# Mutations in an antibody Fv against a Methylobacterium DUF2171 protein

The target is a DUF2171 domain-containing protein from Methylobacterium.

Target sequence: MSTEDIREHMPVIGSDDVHVGTVDHLEGQRIKMTKTDEDAGGKHHYLHIDSIASVADGRITLNRTAAQAKDEWATAD

Starting Fv, numbered sequentially along each chain: VH: QVQLVQSGAEVKKPGSSVKVSCKASGYTSLNRVFNWVRQAPGQGLEWMGEIDPEDNDTYYNEKFKAKATITADKSTSTAYMELSSLRSEDTAVYYCARVSEKTLSGFAYWGQGTTVTVSS VL: DIQMTQSPSSLSASVGDRVTITCRASQDISRGLNWYQQKPGKAPKLLIYYANKLASGVPSRFSGSGSGTDFTFTISSLQPEDIATYFCQQGYHLPYTFGGGTKVEIK

Modelled complex:
């Protein structure tokens, strides 16, 4: 796993090639995604780095579908 | 790379409040979150909460949510923690900490600690 | 919250001895486990992150292993400057939690 290759503004894509979110930054072992993304509802969402399958071609691909990712993601209080 | 400098020691009476500061110098584009950790005398370490200074998103350890208020000023790269309604059991060293770009959730940078003593 | 059970709470060993400290998580934390050294009056110092990765500038006599719930920290050959208290910390889920510490002394 190469979290060192993660960059601000990278798209986060489900294993089904469906958009999940866009990287804002890393917080510990979590990816914080932007609140301005279409599906974000104006809130930052977080996914654990264990959900990453690959970081390549300027994007993060997850090891679960976009729907599964959105069932798992969290928001800050 | 990153240095965290905290405000000085405080001696406070029960019922009062205290505000501890932590100023960061140096830069990391992806690891800007401040963490607060307390250590009571002779005790272990307890994570109290974190704040992203860009948007003031906070996350508190539920144990400390009624005691602590964490804020930040991104223009000065400074985080603050205010402890309210101080009691003798709030006597502790309070540290701020941050991860590095490589250490994921490992706190590579620590402030020197701020001793808060609550006594009558 | 994830409880971290660290053992032993204290130990004495001779210079040159191999020292082993364990940490057990109440639930699976993958490799989200960090180890710190703390000397009296000082802030903790990160030694090991992500279960087995050595922090910058840390001597190679320090190592970590484990995944899931059971983790081990080892000093391969204890030195006099290693007298300290050692803590594990899970950084997998918020709130982050620490083990109770292991005080290491030279006998």
């Amino acid at each position: 796993m190469s979290t060192e290759d993660i960059r601000e503004h990278m798209p986060v894509i489900g294993s089904d090639d469906v958009h999940v979110g866009t990287v804002d930054h890393l917080e510990g072992q979590r990816i914080k995604m932007t609140k301005t993304d279409e599906d974000a509802g104006g809130k930052h969402h977080y996914l654990h780095i264990d959900s990453i399958a690959s970081v390549a071609d300027g994007r993060i691909t997850l090891n679960r579908t976009a729907a599964q990712a959105k069932d798992e993601w969290a928001t800050a209080d | 790379q990153v240095q965290l400098v905290q405000s000085g020691a405080e001696v406070k009476k029960p019922g009062s409040s205290v505000k501890v500061s932590c100023k960061a110098s140096g830069y990391t584009s992806l690891n800007r979150v401040f963490n607060w950790v307390r250590q009571a005398p002779g005790q272990g370490l307890e994570w109290m909460g974190e704040i992203d200074p860009e948007d003031n998103d906070t996350y508190y350890n539920e144990k400390f949510k009624a005691k602590a208020t964490i804020t930040a000023d991104k223009s000065t790269s400074t985080a603050y923690m205010e402890l309210s309604s101080l009691r003798s059991e709030d006597t502790a060293v309070y540290y701020c900490a941050r991860v590095s770009e490589k250490t994921l959730s490992g706190f590579a940078y620590w402030g020197q600690g701020t001793t808060v003593t609550v006594s009558s | 919250d994830i409880q971290m059970t660290q053992s032993p709470s204290s130990l004495s060993a001779s210079v040159g001895d191999r020292v082993t400290i364990t940490c057990r998580a109440s639930q699976d934390i993958s490799r989200g486990l960090n180890w710190y050294q703390q000397k009296p009056g000082k802030a903790p110092k990160l030694l090991i992150y992500y279960a087995n990765k050595l922090a910058s500038g840390v001597p190679s006599r320090f190592s970590g292993s484990g995944s899931g719930t059971d983790f081990t920290f080892t000093i391969s050959s204890l030195q006099p400057e290693d007298i300290a208290t050692y803590f594990c910390q899970q950084g997998y889920h918020l709130p982050y939690t620490f083990g109770g510490g292991t005080k290491v002394e030279i006998k």

All structures and binding effects described here are computed estimates, and none has been tested experimentally.

1. The first step was VH Ser105Thr/VL Tyr50Ser. VH Ser105 lay against the target's Gly28 and hydrogen-bonded to its Gln29, which VL Tyr50 also touched. With this pair, the complex was predicted to weaken, and no reliable binding mode emerged. Disturbing both neighbors of this target loop may have been too much, though their effects could not be separated.

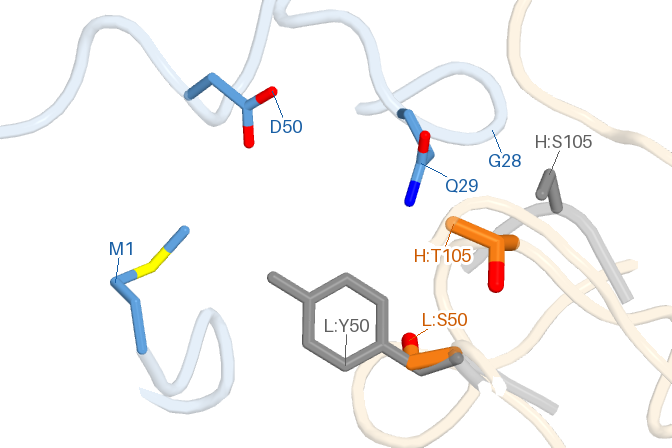
VH Ser105Thr/VL Tyr50Ser near target Gly28, Gln29 and Asp50, with old side chains in gray, new ones in orange and target residues in blue. In every panel, a dashed line is a polar contact in that particular model; the discussion ignores those that don't recur across predictions.

2. Next came VH Thr103His, at a CDR-H3 position with no consistent target contact. It was predicted to hurt binding. The variant had no dependable placement on the target, leaving no contacts to explain why, and the starting design was kept.

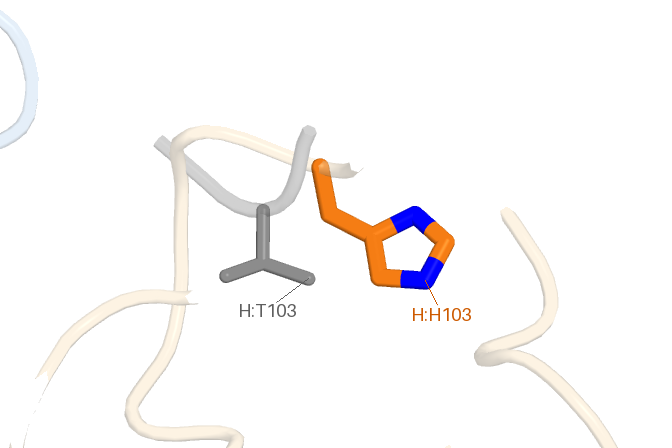
VH Thr103His laid onto the earlier design's pose, with no target residue close enough to draw.

3. In VL Ser30Asp/Tyr92Arg, both original residues hydrogen-bonded to the target's Asp50, and the tyrosine also rested on its His48. Predicted affinity was lower than that of the starting design, and the pose was uncertain. An aspartate facing target Asp50 would plausibly be repelled, although losing the aromatic ring could also have mattered.

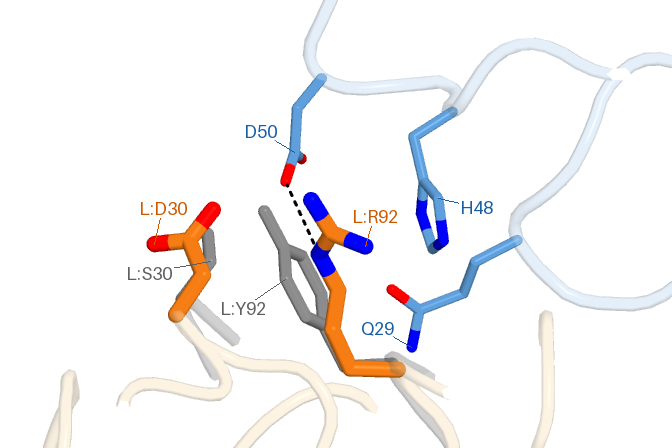
VL Ser30Asp/Tyr92Arg beside target Gln29, His48 and Asp50.

4. VL Gly32Glu/Tyr92Ile replaced the same tyrosine along with a glycine that grazed the target's Gln29. The modeled complex weakened, again without a trustworthy pose. Glutamate may have brought unwelcome bulk and charge, while isoleucine had no hydroxyl to offer target Asp50.

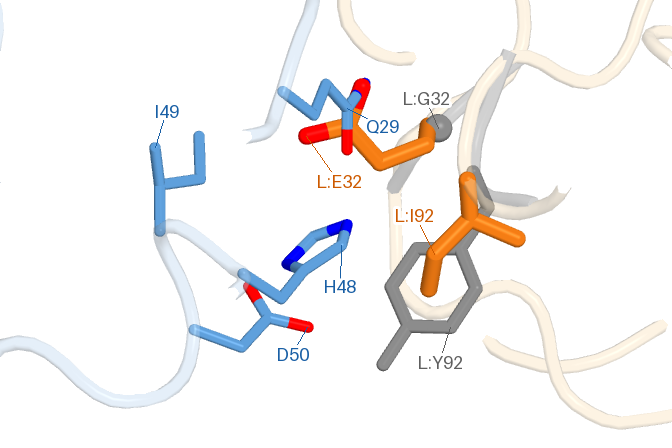
VL Gly32Glu/Tyr92Ile laid onto the earlier design's pose, near target Gln29, His48, Ile49 and Asp50.

5. VH Arg32Ser/Val33Asn changed CDR-H1. The arginine formed a salt bridge with the target's Asp24 and both touched and hydrogen-bonded to its His25, but sat close to its positive Lys32. The valine lay against target Glu27. The pair was predicted to help binding greatly and became the best design so far. VH Ser32 only brushed target Glu27, while VH Asn33 kept the packing there and added a hydrogen bond involving backbone. In CDR-H2, VH Asp57 gained a hydrogen bond to target Tyr46, and VH Thr58 and Tyr60 made backbone hydrogen bonds to target Asp77. Relief of charge repulsion and a reseating of the heavy chain probably outweighed the lost salt bridge.

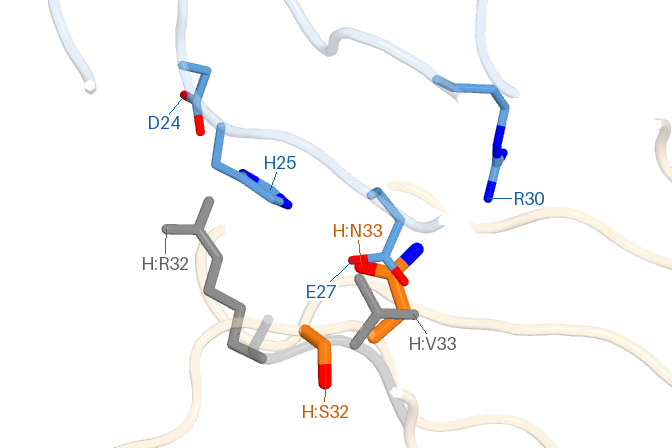
VH Arg32Ser/Val33Asn with target Asp24, His25, Glu27 and Arg30.

6. VH Leu104Ile altered a CDR-H3 residue that now only skimmed the target's Thr3, Leu26, Gly28 and Gln29. Its predicted affinity was lower than that of the best design so far. Yet the isoleucine packed against target Thr3 and Ile49, and VL Tyr50 settled against target Gln29, so the contacts did not explain the loss. Leucine stayed.

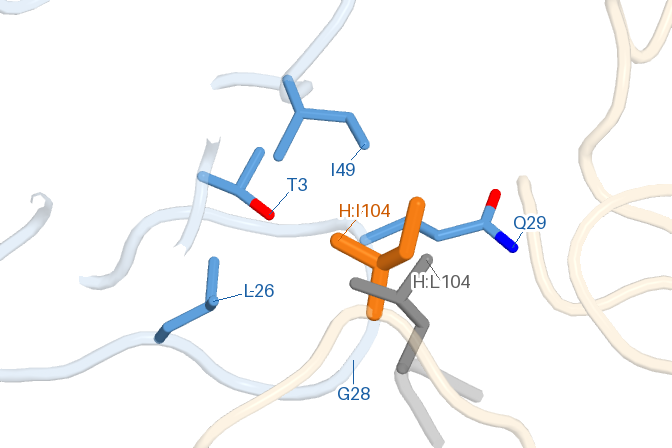
VH Leu104Ile among target Thr3, Leu26, Gly28, Gln29 and Ile49.

7. VH Thr103His was tried again, now on the step 5 design, where the threonine still had no lasting contact. This time the modeled complex strengthened, and the mutation was kept. The histidine hydrogen-bonded to the target's Thr3 and lay against Thr3 and Glu4 in its N-terminal helix. VH Leu104 gained a backbone hydrogen bond to target Gln29, and VH Asn33 replaced VH Asp57 as the partner of target Tyr46. The contrast with step 2 suggested that the larger polar ring was useful only once the CDR-H1 mutations had settled the pose.

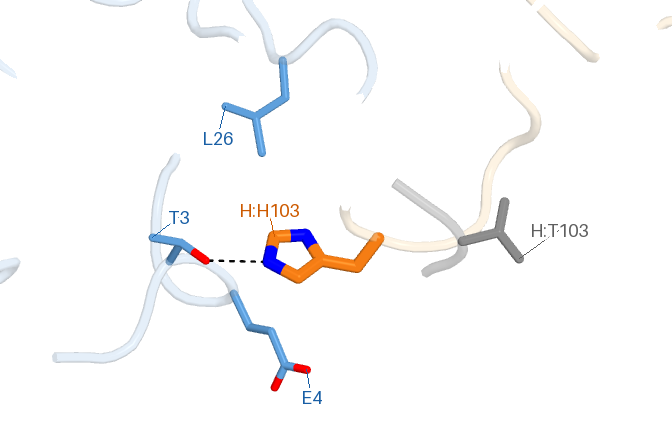
VH Thr103His beside target Thr3, Glu4 and Leu26.

8. This step combined VH Asp55Gln/VL Tyr50Gln/Gly91Gln/Leu94Glu. VH Asp55 hydrogen-bonded to the target's His44. VL Tyr50 covered target Gln29, Ile49 and Asp50, hydrogen-bonding to the last, while VL Gly91 and Leu94 lightly touched target His48 and Arg30, respectively. The set was predicted to hurt binding badly and gave no credible pose. Losing the broad tyrosine contact was a plausible cause, but no mutation could be singled out.

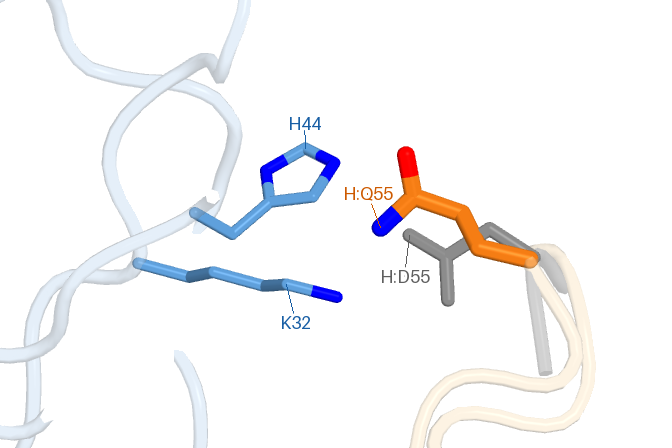
VH Asp55Gln laid onto the earlier design's pose, near target Lys32 and His44.

9. In VH Glu50Asp/VL Arg31Tyr, the original glutamate formed a salt bridge with the target's Arg30 while lying near its Glu27, and the original arginine made a backbone hydrogen bond to target Asp50. Predicted affinity fell far below that of the best design so far. The shorter VH Asp50 lost the salt bridge but remained near the like charge, and VL Tyr31 lost the hydrogen bond and merely grazed target Gln29. Either loss could have contributed.

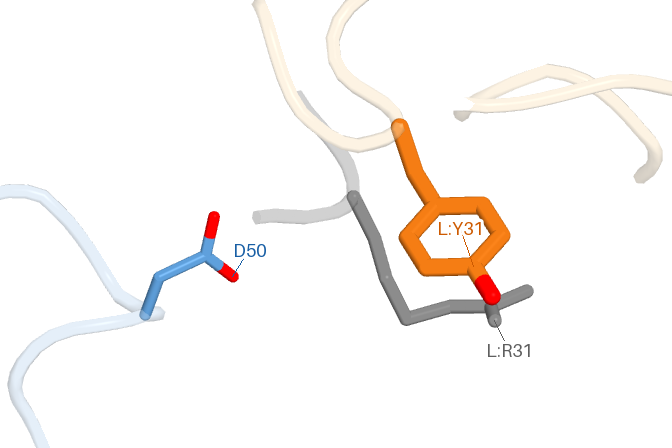
VL Arg31Tyr near target Asp50.

10. VL Arg31Leu changed only that CDR-L1 arginine, with its backbone bond to the target's Asp50. The complex was predicted to weaken. The bond survived, so direct contacts did not account for the result. Arginine's positive charge may have helped at longer range near the target's aspartate, which would also fit step 9.

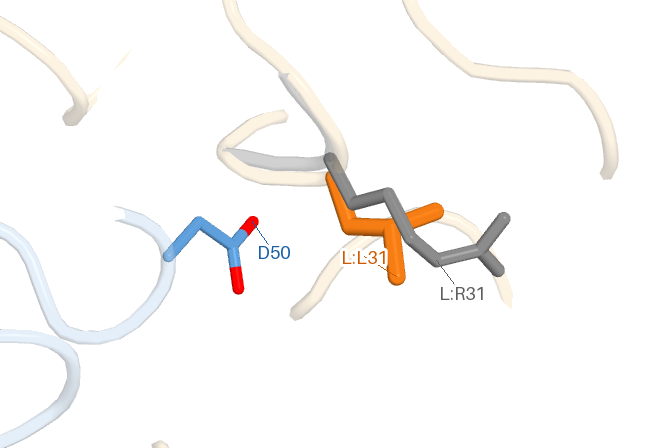
VL Arg31Leu near target Asp50.

11. VL Tyr50Thr replaced the CDR-L2 ring that spanned the target's Gln29, Ile49 and Asp50. It was predicted to hurt binding severely. Threonine made only glancing contact with target Gln29, and VH His103 lost its hydrogen bond to target Thr3. New contacts from VL Tyr92 to target Asp50 did not compensate. The site apparently needed tyrosine's reach and flat surface, consistent with the serine and glutamine variants of steps 1 and 8.

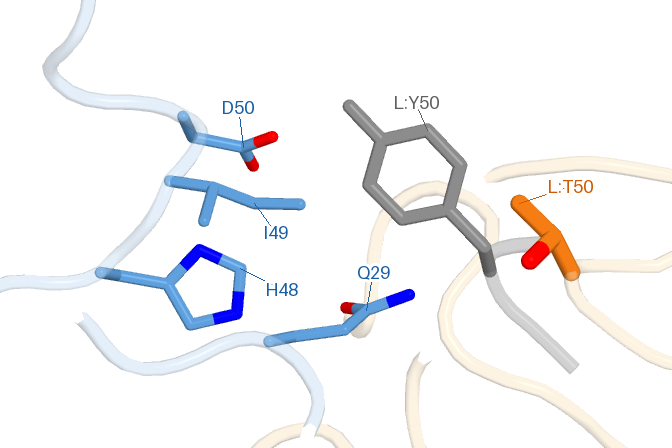
VL Tyr50Thr with target Gln29, His48, Ile49 and Asp50.

12. Next was VH Leu104Gly/VL Gly91Thr. The leucine packed against the target's Gln29 and Ile49 and made a backbone hydrogen bond to the former, while the glycine just reached target His48. The variant's predicted affinity was lower than that of the best design so far. VH Gly104 only brushed target Gly28 and Gln29, VL Thr91 added no real contact, and VH Asp55 lost its bond to target His44. Removing the hydrophobic side chain probably loosened CDR-H3, though the threonine may have shared the cost.

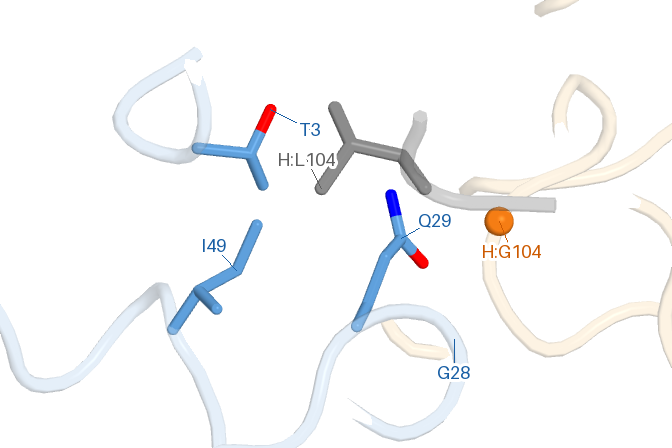
VH Leu104Gly with target Thr3, Gly28, Gln29 and Ile49.

13. VL Tyr92Leu exchanged the CDR-L3 ring resting on the target's His48 for an aliphatic side chain. The modeled complex weakened. Leucine still packed there, but VL Arg31 lost its backbone bond to target Asp50 and VL Tyr50 lost its packing against that residue. The tyrosine may have helped hold the neighboring light-chain loops in position, and it was retained.

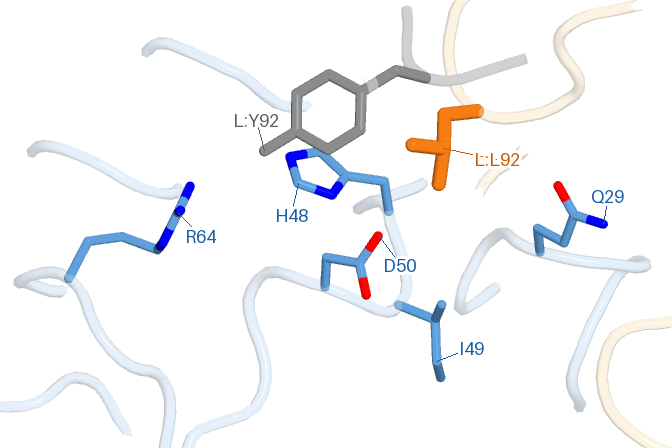
VL Tyr92Leu with target Gln29, His48, Ile49, Asp50 and Arg64.

14. VH Tyr59Phe/Val99Ile changed a ring lying on the target's Tyr46, Thr75 and Ala76 and a valine lying on its Glu27 and Gly28. The pair was predicted to help binding and was carried forward. Phenylalanine kept the same contacts, suggesting that the hydroxyl was dispensable, while isoleucine touched its partners more lightly. VH Tyr60 regained its backbone bond to target Asp77, and VH Lys65 formed a salt bridge with that residue, although some hydrogen bonds elsewhere were lost. A closer fit to the target's C-terminal tail may have explained the gain.

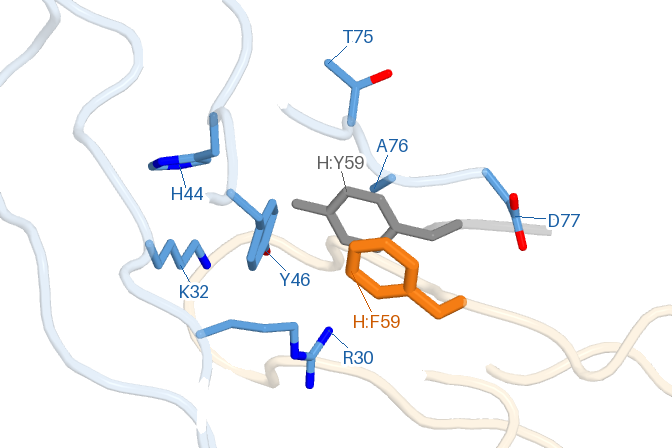
VH Tyr59Phe with target Tyr46, Thr75, Ala76 and Asp77.

15. The next combination was VH Ser29Lys/Asp55Glu/Phe59Leu/VL Tyr96Phe. VH Ser29 had no regular contact, and VH Asp55 paired with the target's Lys32 and His44. VH Phe59 lay on target Tyr46, Thr75 and Ala76, and VL Tyr96 hydrogen-bonded to target Arg30. Predicted affinity rose, making this the best design so far. The longer VH Glu55 reached target Lys35 for a salt bridge and both touched and hydrogen-bonded to target His44, while VH Asp57 took up target Lys32. VH Leu59 extended the packing to target Ala74, VL Phe96 lay against target Arg30, and VH Lys29 stayed out of contact. Better charge pairing and nonpolar fit were likely reasons, but no mutation was tested alone.

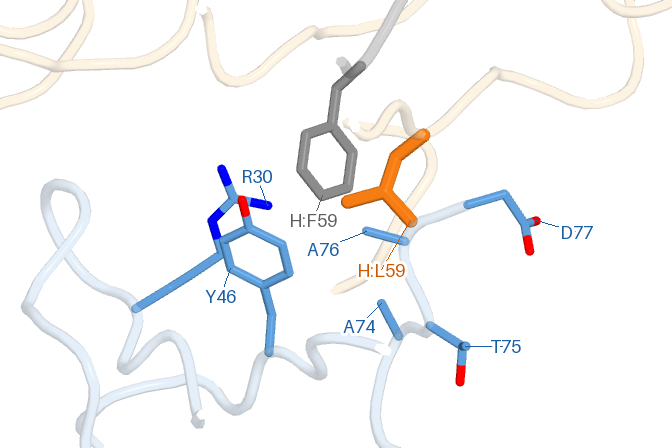
VH Phe59Leu with target Tyr46, Ala74, Thr75 and Ala76.

16. Then came VH Asp57Glu/Leu104Ala/VL Tyr92Val/Phe96Val. VH Asp57 bridged to the target's Lys32 and touched its Ala76 and Asp77. VH Leu104 lay on target Gln29 and Ile49, VL Tyr92 on target His48, and VL Phe96 on target Arg30. Together these mutations were predicted to weaken the complex sharply. The alanine lost contact, and the valines only skimmed the surface. VH Glu57 kept the salt bridge and hydrogen-bonded to target Tyr46, but approached the like charge of target Glu27. Lost packing and added repulsion probably acted together.

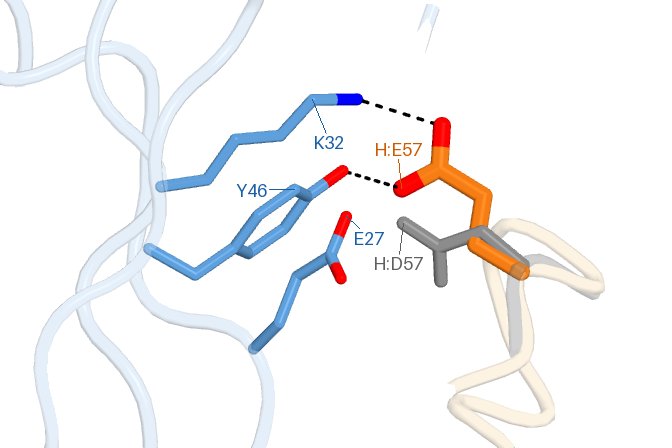
VH Asp57Glu near target Glu27, Lys32 and Tyr46, with the old binder laid onto the new pose.

17. VH Glu50Asp/VL Gly91Tyr changed the glutamate paired with the target's Arg30 and the glycine at the edge of its His48. The pair was predicted to hurt binding greatly. Unlike in step 9, VH Asp50 kept the salt bridge, and VL Tyr91 packed against the same arginine. However, VH Leu59, Ile99 and His103 lost contacts with target Thr75, Gly28 and Thr3, respectively. The new ring or the shorter acid may have shifted the heavy chain.

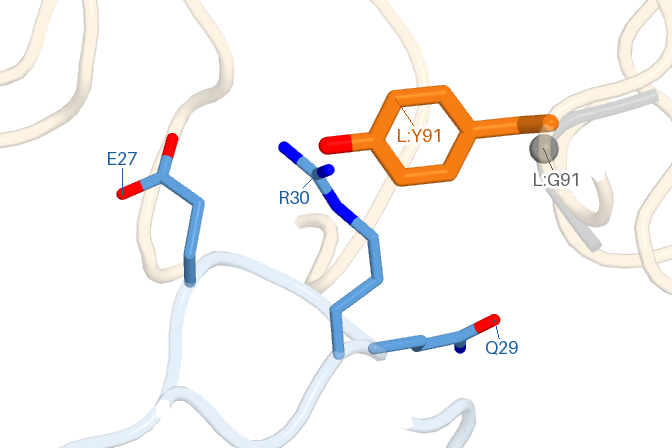
VL Gly91Tyr with target Glu27, Gln29 and Arg30.

The best design overall was that of step 15, carrying VH Ser29Lys/Arg32Ser/Val33Asn/Asp55Glu/Tyr59Leu/Val99Ile/Thr103His/VL Tyr96Phe. It was predicted to bind far better than the start, with a confidently modeled interface.

Final sequence: VH: QVQLVQSGAEVKKPGSSVKVSCKASGYTKLNSNFNWVRQAPGQGLEWMGEIDPEENDTLYNEKFKAKATITADKSTSTAYMELSSLRSEDTAVYYCARISEKHLSGFAYWGQGTTVTVSS VL: DIQMTQSPSSLSASVGDRVTITCRASQDISRGLNWYQQKPGKAPKLLIYYANKLASGVPSRFSGSGSGTDFTFTISSLQPEDIATYFCQQGYHLPFTFGGGTKVEIK

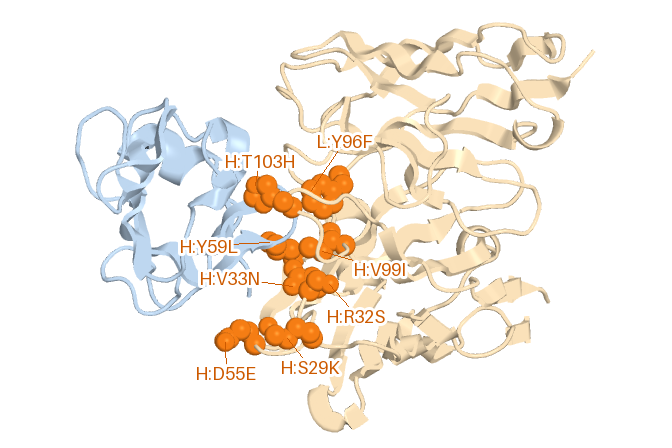
The whole final complex, with the target in pale blue, the binder in pale orange and side chains that differ from the start as orange spheres.

The predictions favored an acidic CDR-H2 facing the target's basic residues: VH Glu50 for Arg30, VH Asp52 and Asp57 for Lys32, and VH Glu55 for Lys35 and His44. Beside these, they favored a small residue at VH 32 with a neutral polar one at VH 33, where asparagine engaged target Glu27 and Tyr46. Nonpolar side chains suited VH 59, against target Tyr46 and the C-terminal tail, and VH 99, against target Glu27 and Gly28. CDR-H3 did best with VH Leu104 on target Gln29 and Ile49 and, once CDR-H1 had changed, VH His103 on the N-terminal helix.

On the light chain, the models favored aromatic rings: above all VL Tyr50 across target Gln29, Ile49 and Asp50, then VL Tyr92 on target His48 and VL Phe96 on target Arg30. VL Ser30 and Arg31 supplied hydrogen bonds to target Asp50.

The clearest things to avoid, from single mutations, were replacing VL Tyr50 or Tyr92 with smaller residues, removing the charge of VL Arg31, and swapping VH Leu104 for isoleucine. With less certainty, because they came only in combinations, the predictions also disfavored shortening VH Glu50 or Leu104, enlarging VL Gly91, and bringing further acidic groups near target Glu27 or Asp50.